Designing a minibinder for a putative pre-16S rRNA nuclease

The site on this target, a putative pre-16S rRNA nuclease from Verrucomicrobiota, mixes exposed hydrophobic side chains with acidic ones, across loops, strands and helices. A binder has to cover the greasy patches without stranding the charges and backbone groups that water would otherwise satisfy.

Target sequence: MPNYLGVDYGTKRIGLAWADDLGIALPIGAFPGVDDSSYLEKFREVVEQKKINEIIVGYPIHMDGTVGIRAKEVDIFIKTIEETFKIPVHRVDERLTSVAAEQAIGKQSAKKKKQNLGKIDASAAGLILHDFIENRKIIAPPGI

Starting binder, 74 residues: SDEDEDEEDEEDLIELLGPLRAELLDAMRGSPDFDAIEALFEDLFADYPGDSDVQLFLRLAYRRFARIWRRRLQ

Computed backbone of the complex, before any changes:
Amino acid sequence: MPNYLGVDYGTKRIGLAWADDLGIALPIGAFPGVDDSSYLEKFREVVEQKKINEIIVGYPIHMDGTVGIRAKEVDIFIKTIEETFKIPVHRVDERLTSVAAEQAIGKQSAKKKKQNLGKIDASAAGLILHDFIENRKIIAPPGI
Amino acid sequence: SDEDEDEEDEEDLIELLGPLRAELLDAMRGSPDFDAIEALFEDLFADYPGDSDVQLFLRLAYRRFARIWRRRLQ
Repeated sequence: MPNYLGVDYGTKRIGLAWADDLGIALPIGAFPGVDDSSYLEKFREVVEQKKINEIIVGYPIHMDGTVGIRAKEVDIFIKTIEETFKIPVHRVDERLTSVAAEQAIGKQSAKKKKQNLGKIDASAAGLILHDFIENRKIIAPPGI
Repeated sequence: SDEDEDEEDEEDLIELLGPLRAELLDAMRGSPDFDAIEALFEDLFADYPGDSDVQLFLRLAYRRFARIWRRRLQ
């Protein structure tokens, strides 16, 4: 039975969501980011509690298709997660999830935009999961 | 700080979405009464008309339901 964890990477905060075989993602919350020494222990607690067997990480690609420093940070994070938990980790293109989120949210006032910034981290992880479950499209690690 | 308020807002959303998701999953796993599940979605959409986060969640969940149902008809 698949148990997916969606991950929106961050140095200060990591957004998490999970889905089972029915594929309806639930945001779990914002957790300590990689700058916090407790992040891996908090991440382990979720993996164990939800019995996660696949991890899906949003991959930040510039709109022109190039990768930058943030993508390299995500690659390091993914390596750490793979080595720690021995669970498959897949990369999903965040450009598509950002477009889907904008279309679903629609037009926003400045006030509503400010209100949504706090909710975006957990919602972004959920959108990453929905995109993966829907399309099964992943990004290979950057080639050499 | 804005970070603390954002975390509180995310926790409020999660506390709201958890029961909604559980209700949908329970309906979808329990009895395959597709009309009852569609009516449940209609009620939930109507219960949160101004909440863009709940509306987004419900639209994505409904998309999953529609795909599951379509596969059963094949």

All structures and changes in binding here are predictions, not measurements. Each variant is made from the working design, the best so far, and compared with it. Every substitution is in the binder.

1. What are glutamate 10 to tyrosine and arginine 29 to tyrosine likely to do to binding? Result: Likely diminish it greatly. Glu10, in helix 1, lies near the like-charged target Asp121, while the loop residue Arg29 forms salt bridges with target Asp20 and Asp21 and rests on Leu22. The variant cannot be placed reliably on the target. Losing the salt bridges may hurt, but the two substitutions cannot be separated.

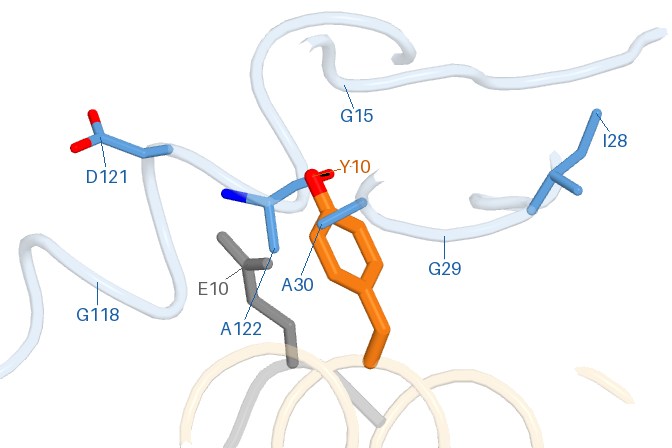
Glutamate 10 to tyrosine, with the old side chain gray, the new one orange and target residues, including Ala30, Asp121 and Ala122, blue. The close-ups each come from a single predicted structure, whose polar contacts are dashed; some don't hold up in repeat predictions, and the text doesn't count them.

2. How does the arginine 21 to valine variant stack up against the working design? Result: Far behind it in predicted binding. Arg21, in helix 1, lies against target Trp18, Ile24 and Leu26 and hydrogen-bonds to the Ile24 backbone. No dependable binding arrangement emerges with valine, which cannot make that side-chain bond and is probably too short to cover the patch.

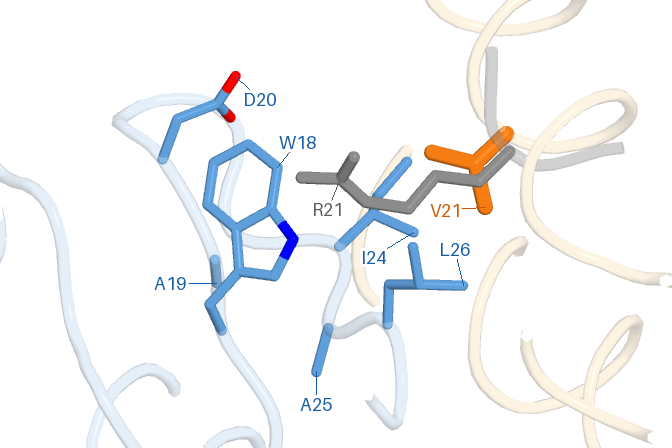
Arginine 21 to valine, laid onto the earlier pose, near target Trp18, Ile24 and Leu26.

3. Does alanine 61 to asparagine improve binding over the working design? Result: No, predicted binding declines sharply. Ala61, in helix 3, sits against target Ile24. The variant's position on the target is uncertain, but a larger, polar amide plausibly fits poorly beside that hydrocarbon side chain.

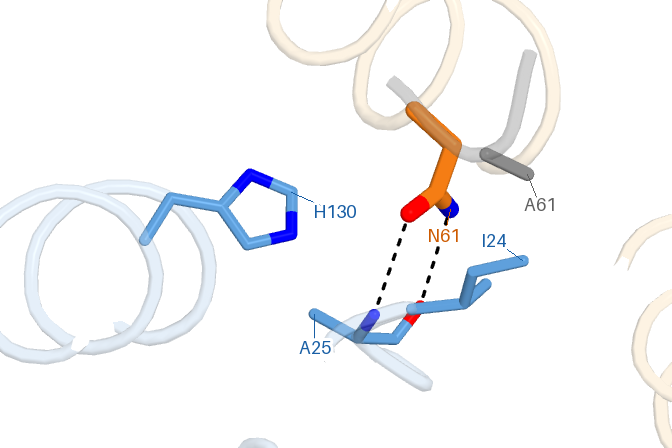
Alanine 61 to asparagine, near target Ile24, Ala25 and His130.

4. What happens to binding with glutamate 3 to alanine and arginine 29 to tyrosine? Result: It is predicted to weaken. Glu3, in a loop near the start of the chain, has no lasting target contact, whereas Arg29 pairs with target Asp20 and Asp21. The model finds no trustworthy placement. As in variant 1, suspicion falls on the lost positive charge, though neither variant isolates it.

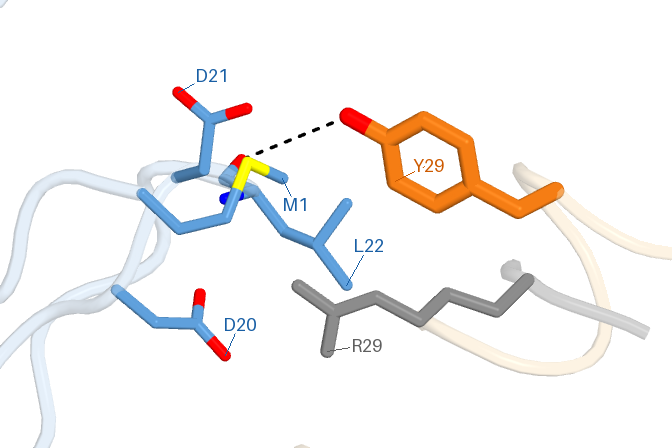
Arginine 29 to tyrosine, near target Asp20, Asp21 and Leu22.

5. What is arginine 21 to histidine likely to do to binding? Result: Likely enhance it greatly, and this becomes the working design. His21 keeps arginine's packing against target Trp18, Ile24 and Leu26 and the hydrogen bond to the Ile24 backbone. Elsewhere, binder Leu56 leaves target Leu127, and binder Arg59 loses its bond to the Ala104 backbone. These contacts do not explain the gain. Perhaps a compact, mostly neutral ring suits the hydrophobic patch better than a flexible, charged chain.

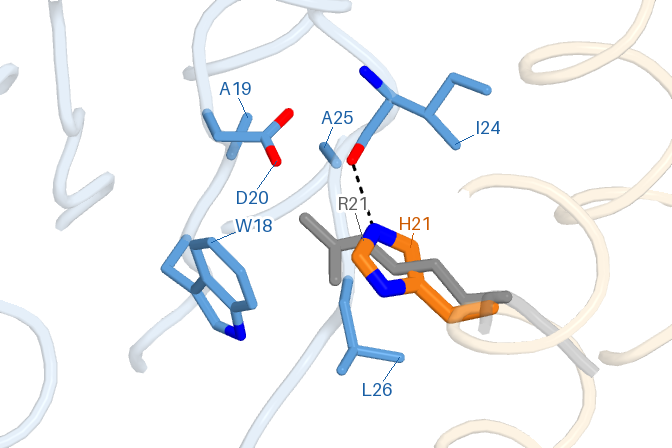
Arginine 21 to histidine, near target Trp18, Ile24 and Leu26.

6. How does the leucine 13 to glutamine variant compare with the working design? Result: Roughly level in predicted binding, so it is not kept. Either side chain at this helix 1 position only grazes target Lys119. The binder shifts, gaining contacts through Glu10 with target Lys119 and through Arg64 and Arg67 with target Glu134, while its Ile14 leaves target Gly29. These changes may offset one another.

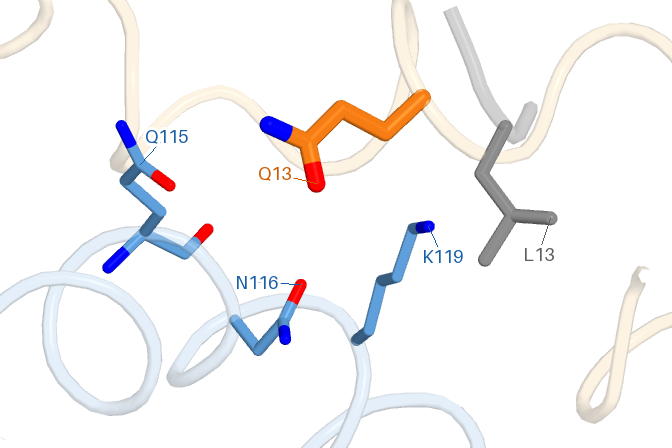
Leucine 13 to glutamine, near target Gln115, Asn116 and Lys119.

7. Do leucine 25 to phenylalanine and arginine 64 to methionine improve binding? Result: No, predicted binding falls steeply. Leu25, in helix 1, covers target Leu22 and Ile24. Arg64, in helix 3, lies along target Gly23, Ile24 and Ile133, bonds to the Leu22 backbone and pairs with Glu134. The variant has no reliable bound structure. Methionine cannot replace arginine's polar interactions and phenylalanine may crowd the target loop, so either could be responsible.

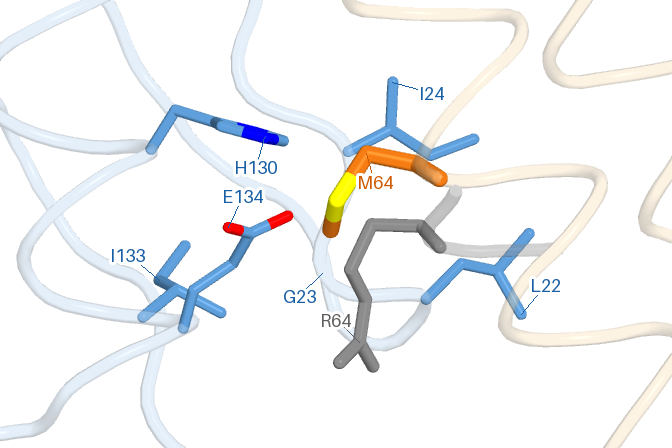
Arginine 64 to methionine, near target Leu22, Ile24, Ile133 and Glu134.

8. What happens to binding with isoleucine 14 to threonine and alanine 61 to proline? Result: It is predicted to get much weaker. Ile14, in helix 1, rests on the target strand at Pro27, Ile28 and Gly29, and Ala61 meets target Ile24. How the variant would dock is unclear. Threonine offers less hydrophobic surface, and proline may disrupt helix 3; both are plausible costs.

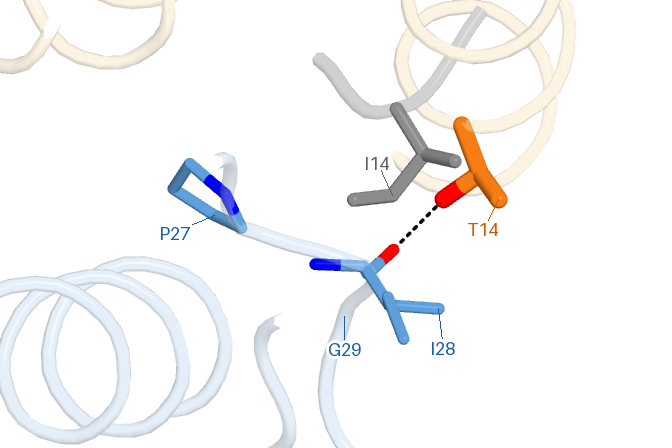
Isoleucine 14 to threonine, near target Pro27, Ile28 and Gly29.

9. What are leucine 13 to lysine and phenylalanine 57 to glycine likely to do to binding? Result: Likely diminish it greatly. Leu13 only brushes target Lys119, while Phe57, in helix 3, contacts target Ile24. No convincing complex is predicted. Glycine removes a large hydrophobic side chain and loosens helices, making it the likelier cause, although a lysine near target Lys119 could also be repelled.

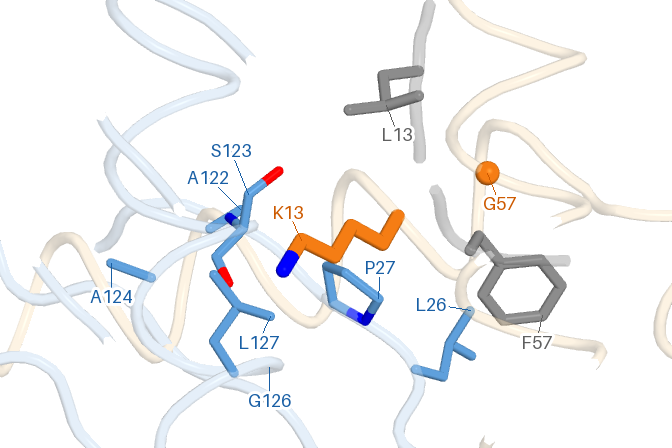
Phenylalanine 57 to glycine and leucine 13 to lysine, laid onto the earlier pose, with target Leu26, Pro27, Ser123 and Leu127.

10. How does the variant with methionine 28 to arginine and arginine 29 to asparagine stack up? Result: Far behind the working design in predicted binding. At the end of helix 1, Met28 covers target Leu22 and Ile24. Arg28 keeps Leu22 and pairs with Asp21 but leaves Ile24, while Asn29 holds none of Arg29's contacts. The binder shifts, and its His21 trades the target Ile24 backbone bond for one to Asp20. Moving the charge by one position apparently fails to replace the original arrangement.

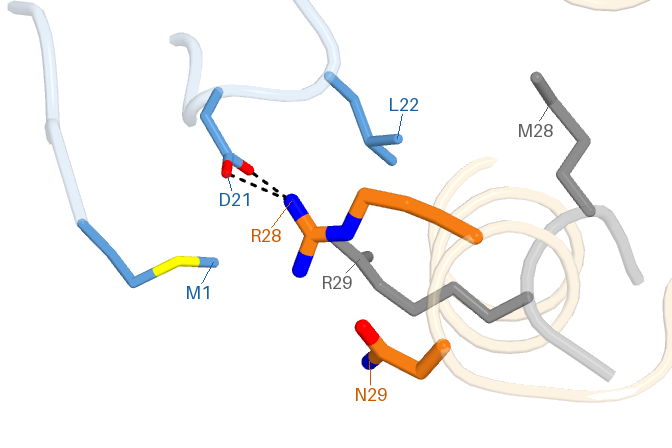
Methionine 28 to arginine and arginine 29 to asparagine, with the old binder laid onto the new pose, near target Asp21 and Leu22.

11. Do serine 52 to proline and arginine 59 to glutamate improve binding? Result: Yes, predicted binding improves, and both enter the working design. Neither original helix 3 residue holds a steady contact. Pro52 now meets target Asn116, and Glu59 skims Ala104. Binder Leu56 regains target Leu127, binder Phe57 moves from target Ile24 to Leu26, and binder Ala61 eases off Ile24. Proline is often comfortable at the start of a helix and may help seat this one, but its share of the gain is unknown.

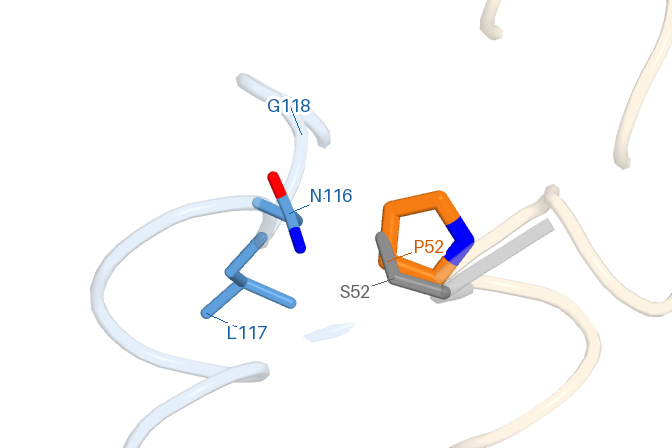
Serine 52 to proline, with the old binder laid onto the new pose, near target Asn116, Leu117 and Gly118.

12. What happens to binding with alanine 61 to glycine? Result: Little is predicted to change, and alanine stays. Both residues only just reach target Ile24, though binder Leu56 loses target Leu127. Taken with variant 3, this suggests that small size matters more here than the methyl group itself.

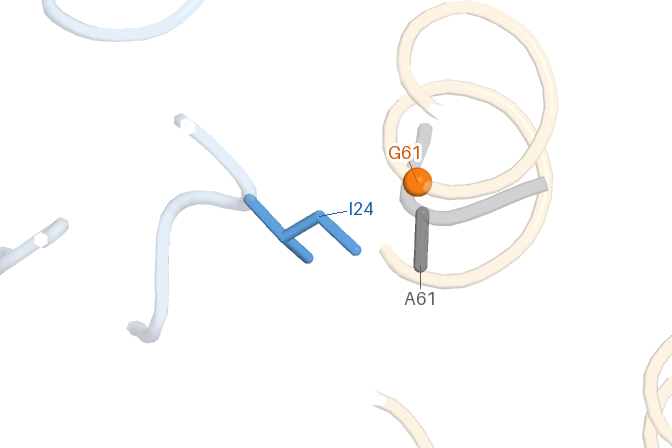
Alanine 61 to glycine, near target Ile24.

13. What is histidine 21 to tyrosine likely to do to binding? Result: Likely diminish it. Tyrosine still covers target Trp18, Ile24 and Leu26 but loses the hydrogen bond to the Ile24 backbone. Binder Leu25 also leaves Ile24, and new contacts from binder Phe57, Ala61 and Arg67 evidently do not compensate. Histidine seems better sized to pack and hydrogen-bond at once.

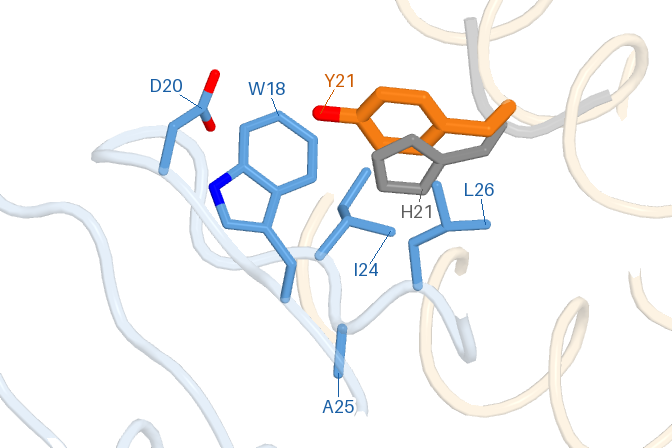
Histidine 21 to tyrosine, near target Trp18, Ile24 and Leu26.

14. How does the variant with glutamate 59 to histidine and arginine 63 to glutamate compare? Result: Ahead in predicted binding, so it becomes the working design. His59 settles onto target Ala104, which Glu59 only skimmed. Also in helix 3, Arg63 had contacted target Ala104 and the Gln103 backbone; Glu63 instead hydrogen-bonds to target His130 and lies against it and Glu134. Binder Leu56 loses target Leu127. The new contacts together seem to outweigh that loss and the like charge of Glu134.

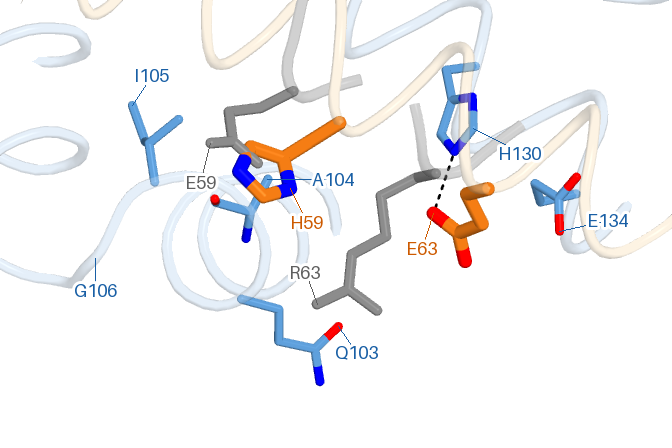
Glutamate 59 to histidine and arginine 63 to glutamate, near target Ala104, His130 and Glu134.

15. Do leucine 13 to valine and tryptophan 69 to glutamate improve binding? Result: Yes, predicted binding improves, and both are carried forward. Position 13 by now rests on target Ile120, and valine keeps that contact. Position 69, in helix 3, has no regular partner on the target before or after. Binder Asp53, however, now meets target Gly118 and hydrogen-bonds to the backbone of Lys119 and Ile120. The smaller valine may let that loop approach, though an indirect effect of Glu69 is possible.

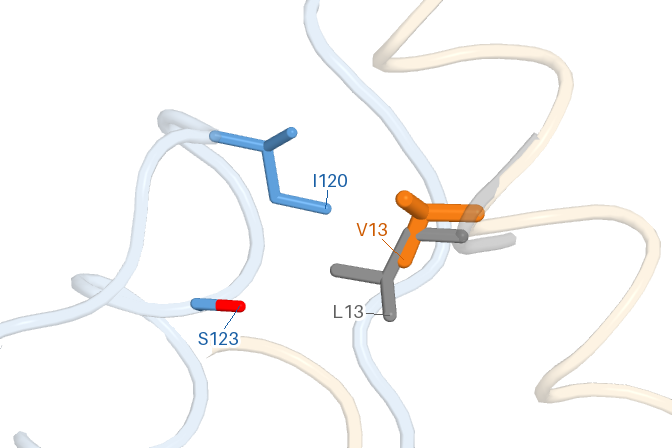
Leucine 13 to valine, near target Ile120 and Ser123.

16. What happens to binding with leucine 25 to valine and arginine 67 to alanine? Result: It is predicted to stay about the same, so neither is kept. Val25 retains target Leu22 but no longer reaches Ile24. In helix 3, Ala67 gives up arginine's salt bridge with target Glu134 and scarcely reaches that residue. Both lost contacts look dispensable here.

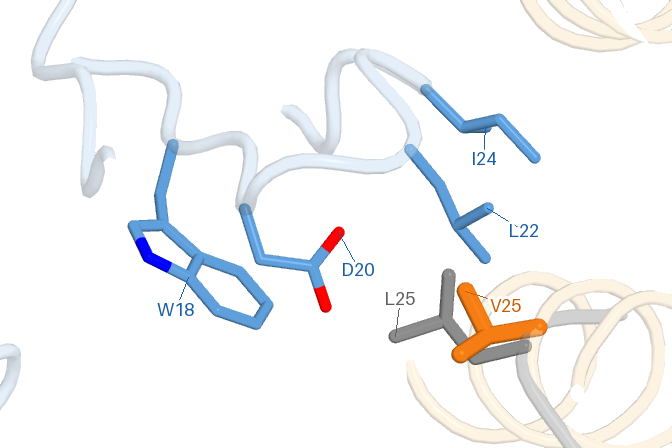
Leucine 25 to valine, near target Leu22 and Ile24.

17. What is glutamate 10 to isoleucine likely to do to binding? Result: Likely diminish it. Although near the acidic target Asp121, Glu10 now hydrogen-bonds to the backbone of target Ala30 and Ala122 and packs against Ala30 and Ile120. Isoleucine merely brushes target Lys119, and binder Asp53 loses its hold on that loop. The backbone bonds appear to be worth more than relief from charge repulsion.

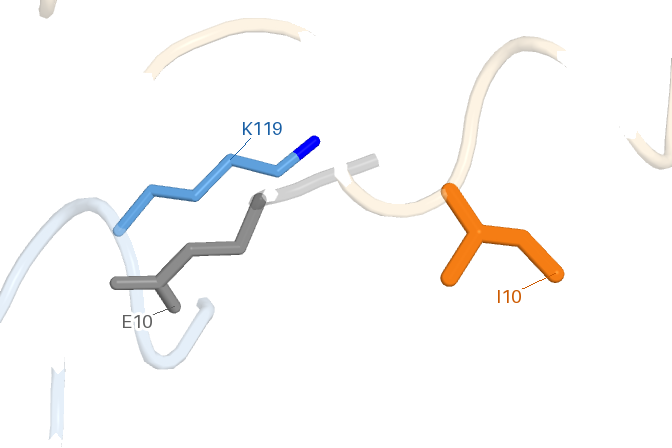
Glutamate 10 to isoleucine, with the old binder laid onto the new pose, near target Lys119.

18. How does the variant with leucine 60 to tyrosine and arginine 67 to tyrosine stack up? Result: Behind the working design in predicted binding. In helix 3, Tyr60 keeps leucine's contacts with target Leu127 and His130, reaches Ser98 and hydrogen-bonds to Glu102. Tyr67 loses the target Glu134 salt bridge and only grazes Lys137 and Ile138. Binder His59 and Glu63 lose their packing against the target. Since variant 16 tolerates losing that salt bridge, the added bulk may be what disturbs the fit.

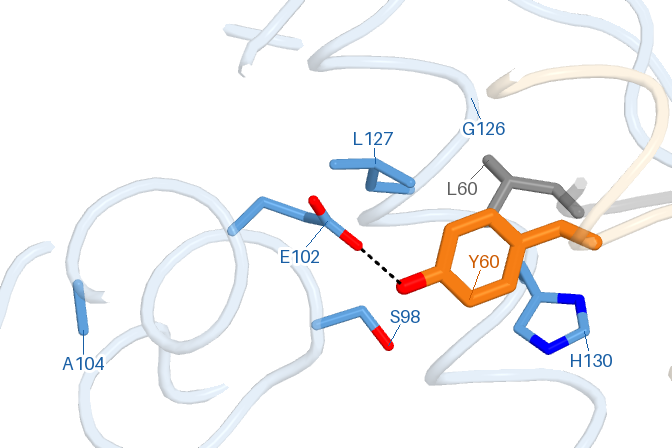
Leucine 60 to tyrosine, near target Ser98, Glu102, Leu127 and His130.

The best design overall is variant 15, which differs from the start at Val13, His21, Pro52, His59, Glu63 and Glu69. It is predicted to bind far better, and its interface is modelled with confidence.

Final sequence: SDEDEDEEDEEDVIELLGPLHAELLDAMRGSPDFDAIEALFEDLFADYPGDPDVQLFLHLAYERFARIERRRLQ

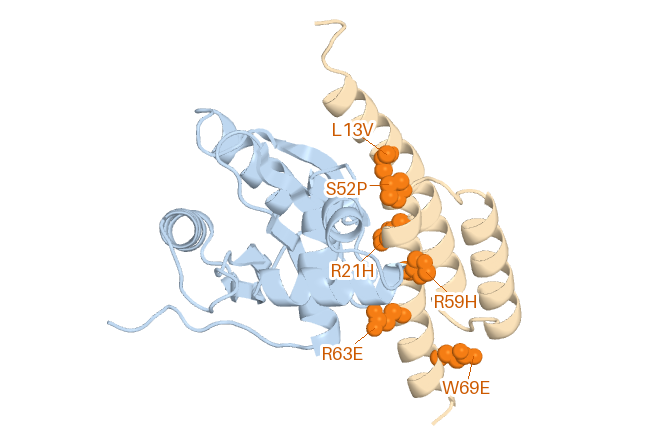
The final complex, with the target pale blue, the binder pale orange and the side chains that differ from the start as orange spheres.

The predictions favor a binder that combines hydrophobic cover with hydrogen bonds to the target's backbone. The clearest preference is histidine at binder position 21, against target Trp18, Ile24 and Leu26. Acidic side chains at binder positions 10 and 53 bond to backbone groups around the target's Ile120 loop, and a small residue suits position 61.

With less certainty, because the substitutions came in pairs, they favor hydrophobic binder residues at 13, 14, 28, 57 and 60, proline at 52, histidine at 59 and glutamate at 63, facing target His130. They also favor keeping binder Arg29 beside target Asp20 and Asp21, and binder Arg64 beside target Glu134; the salt bridge from position 67 seems optional. They argue against valine or tyrosine at 21, asparagine at 61, isoleucine at 10 and, more tentatively, bulky aromatics at 25, 60 or 67 and proline in the middle of helix 3.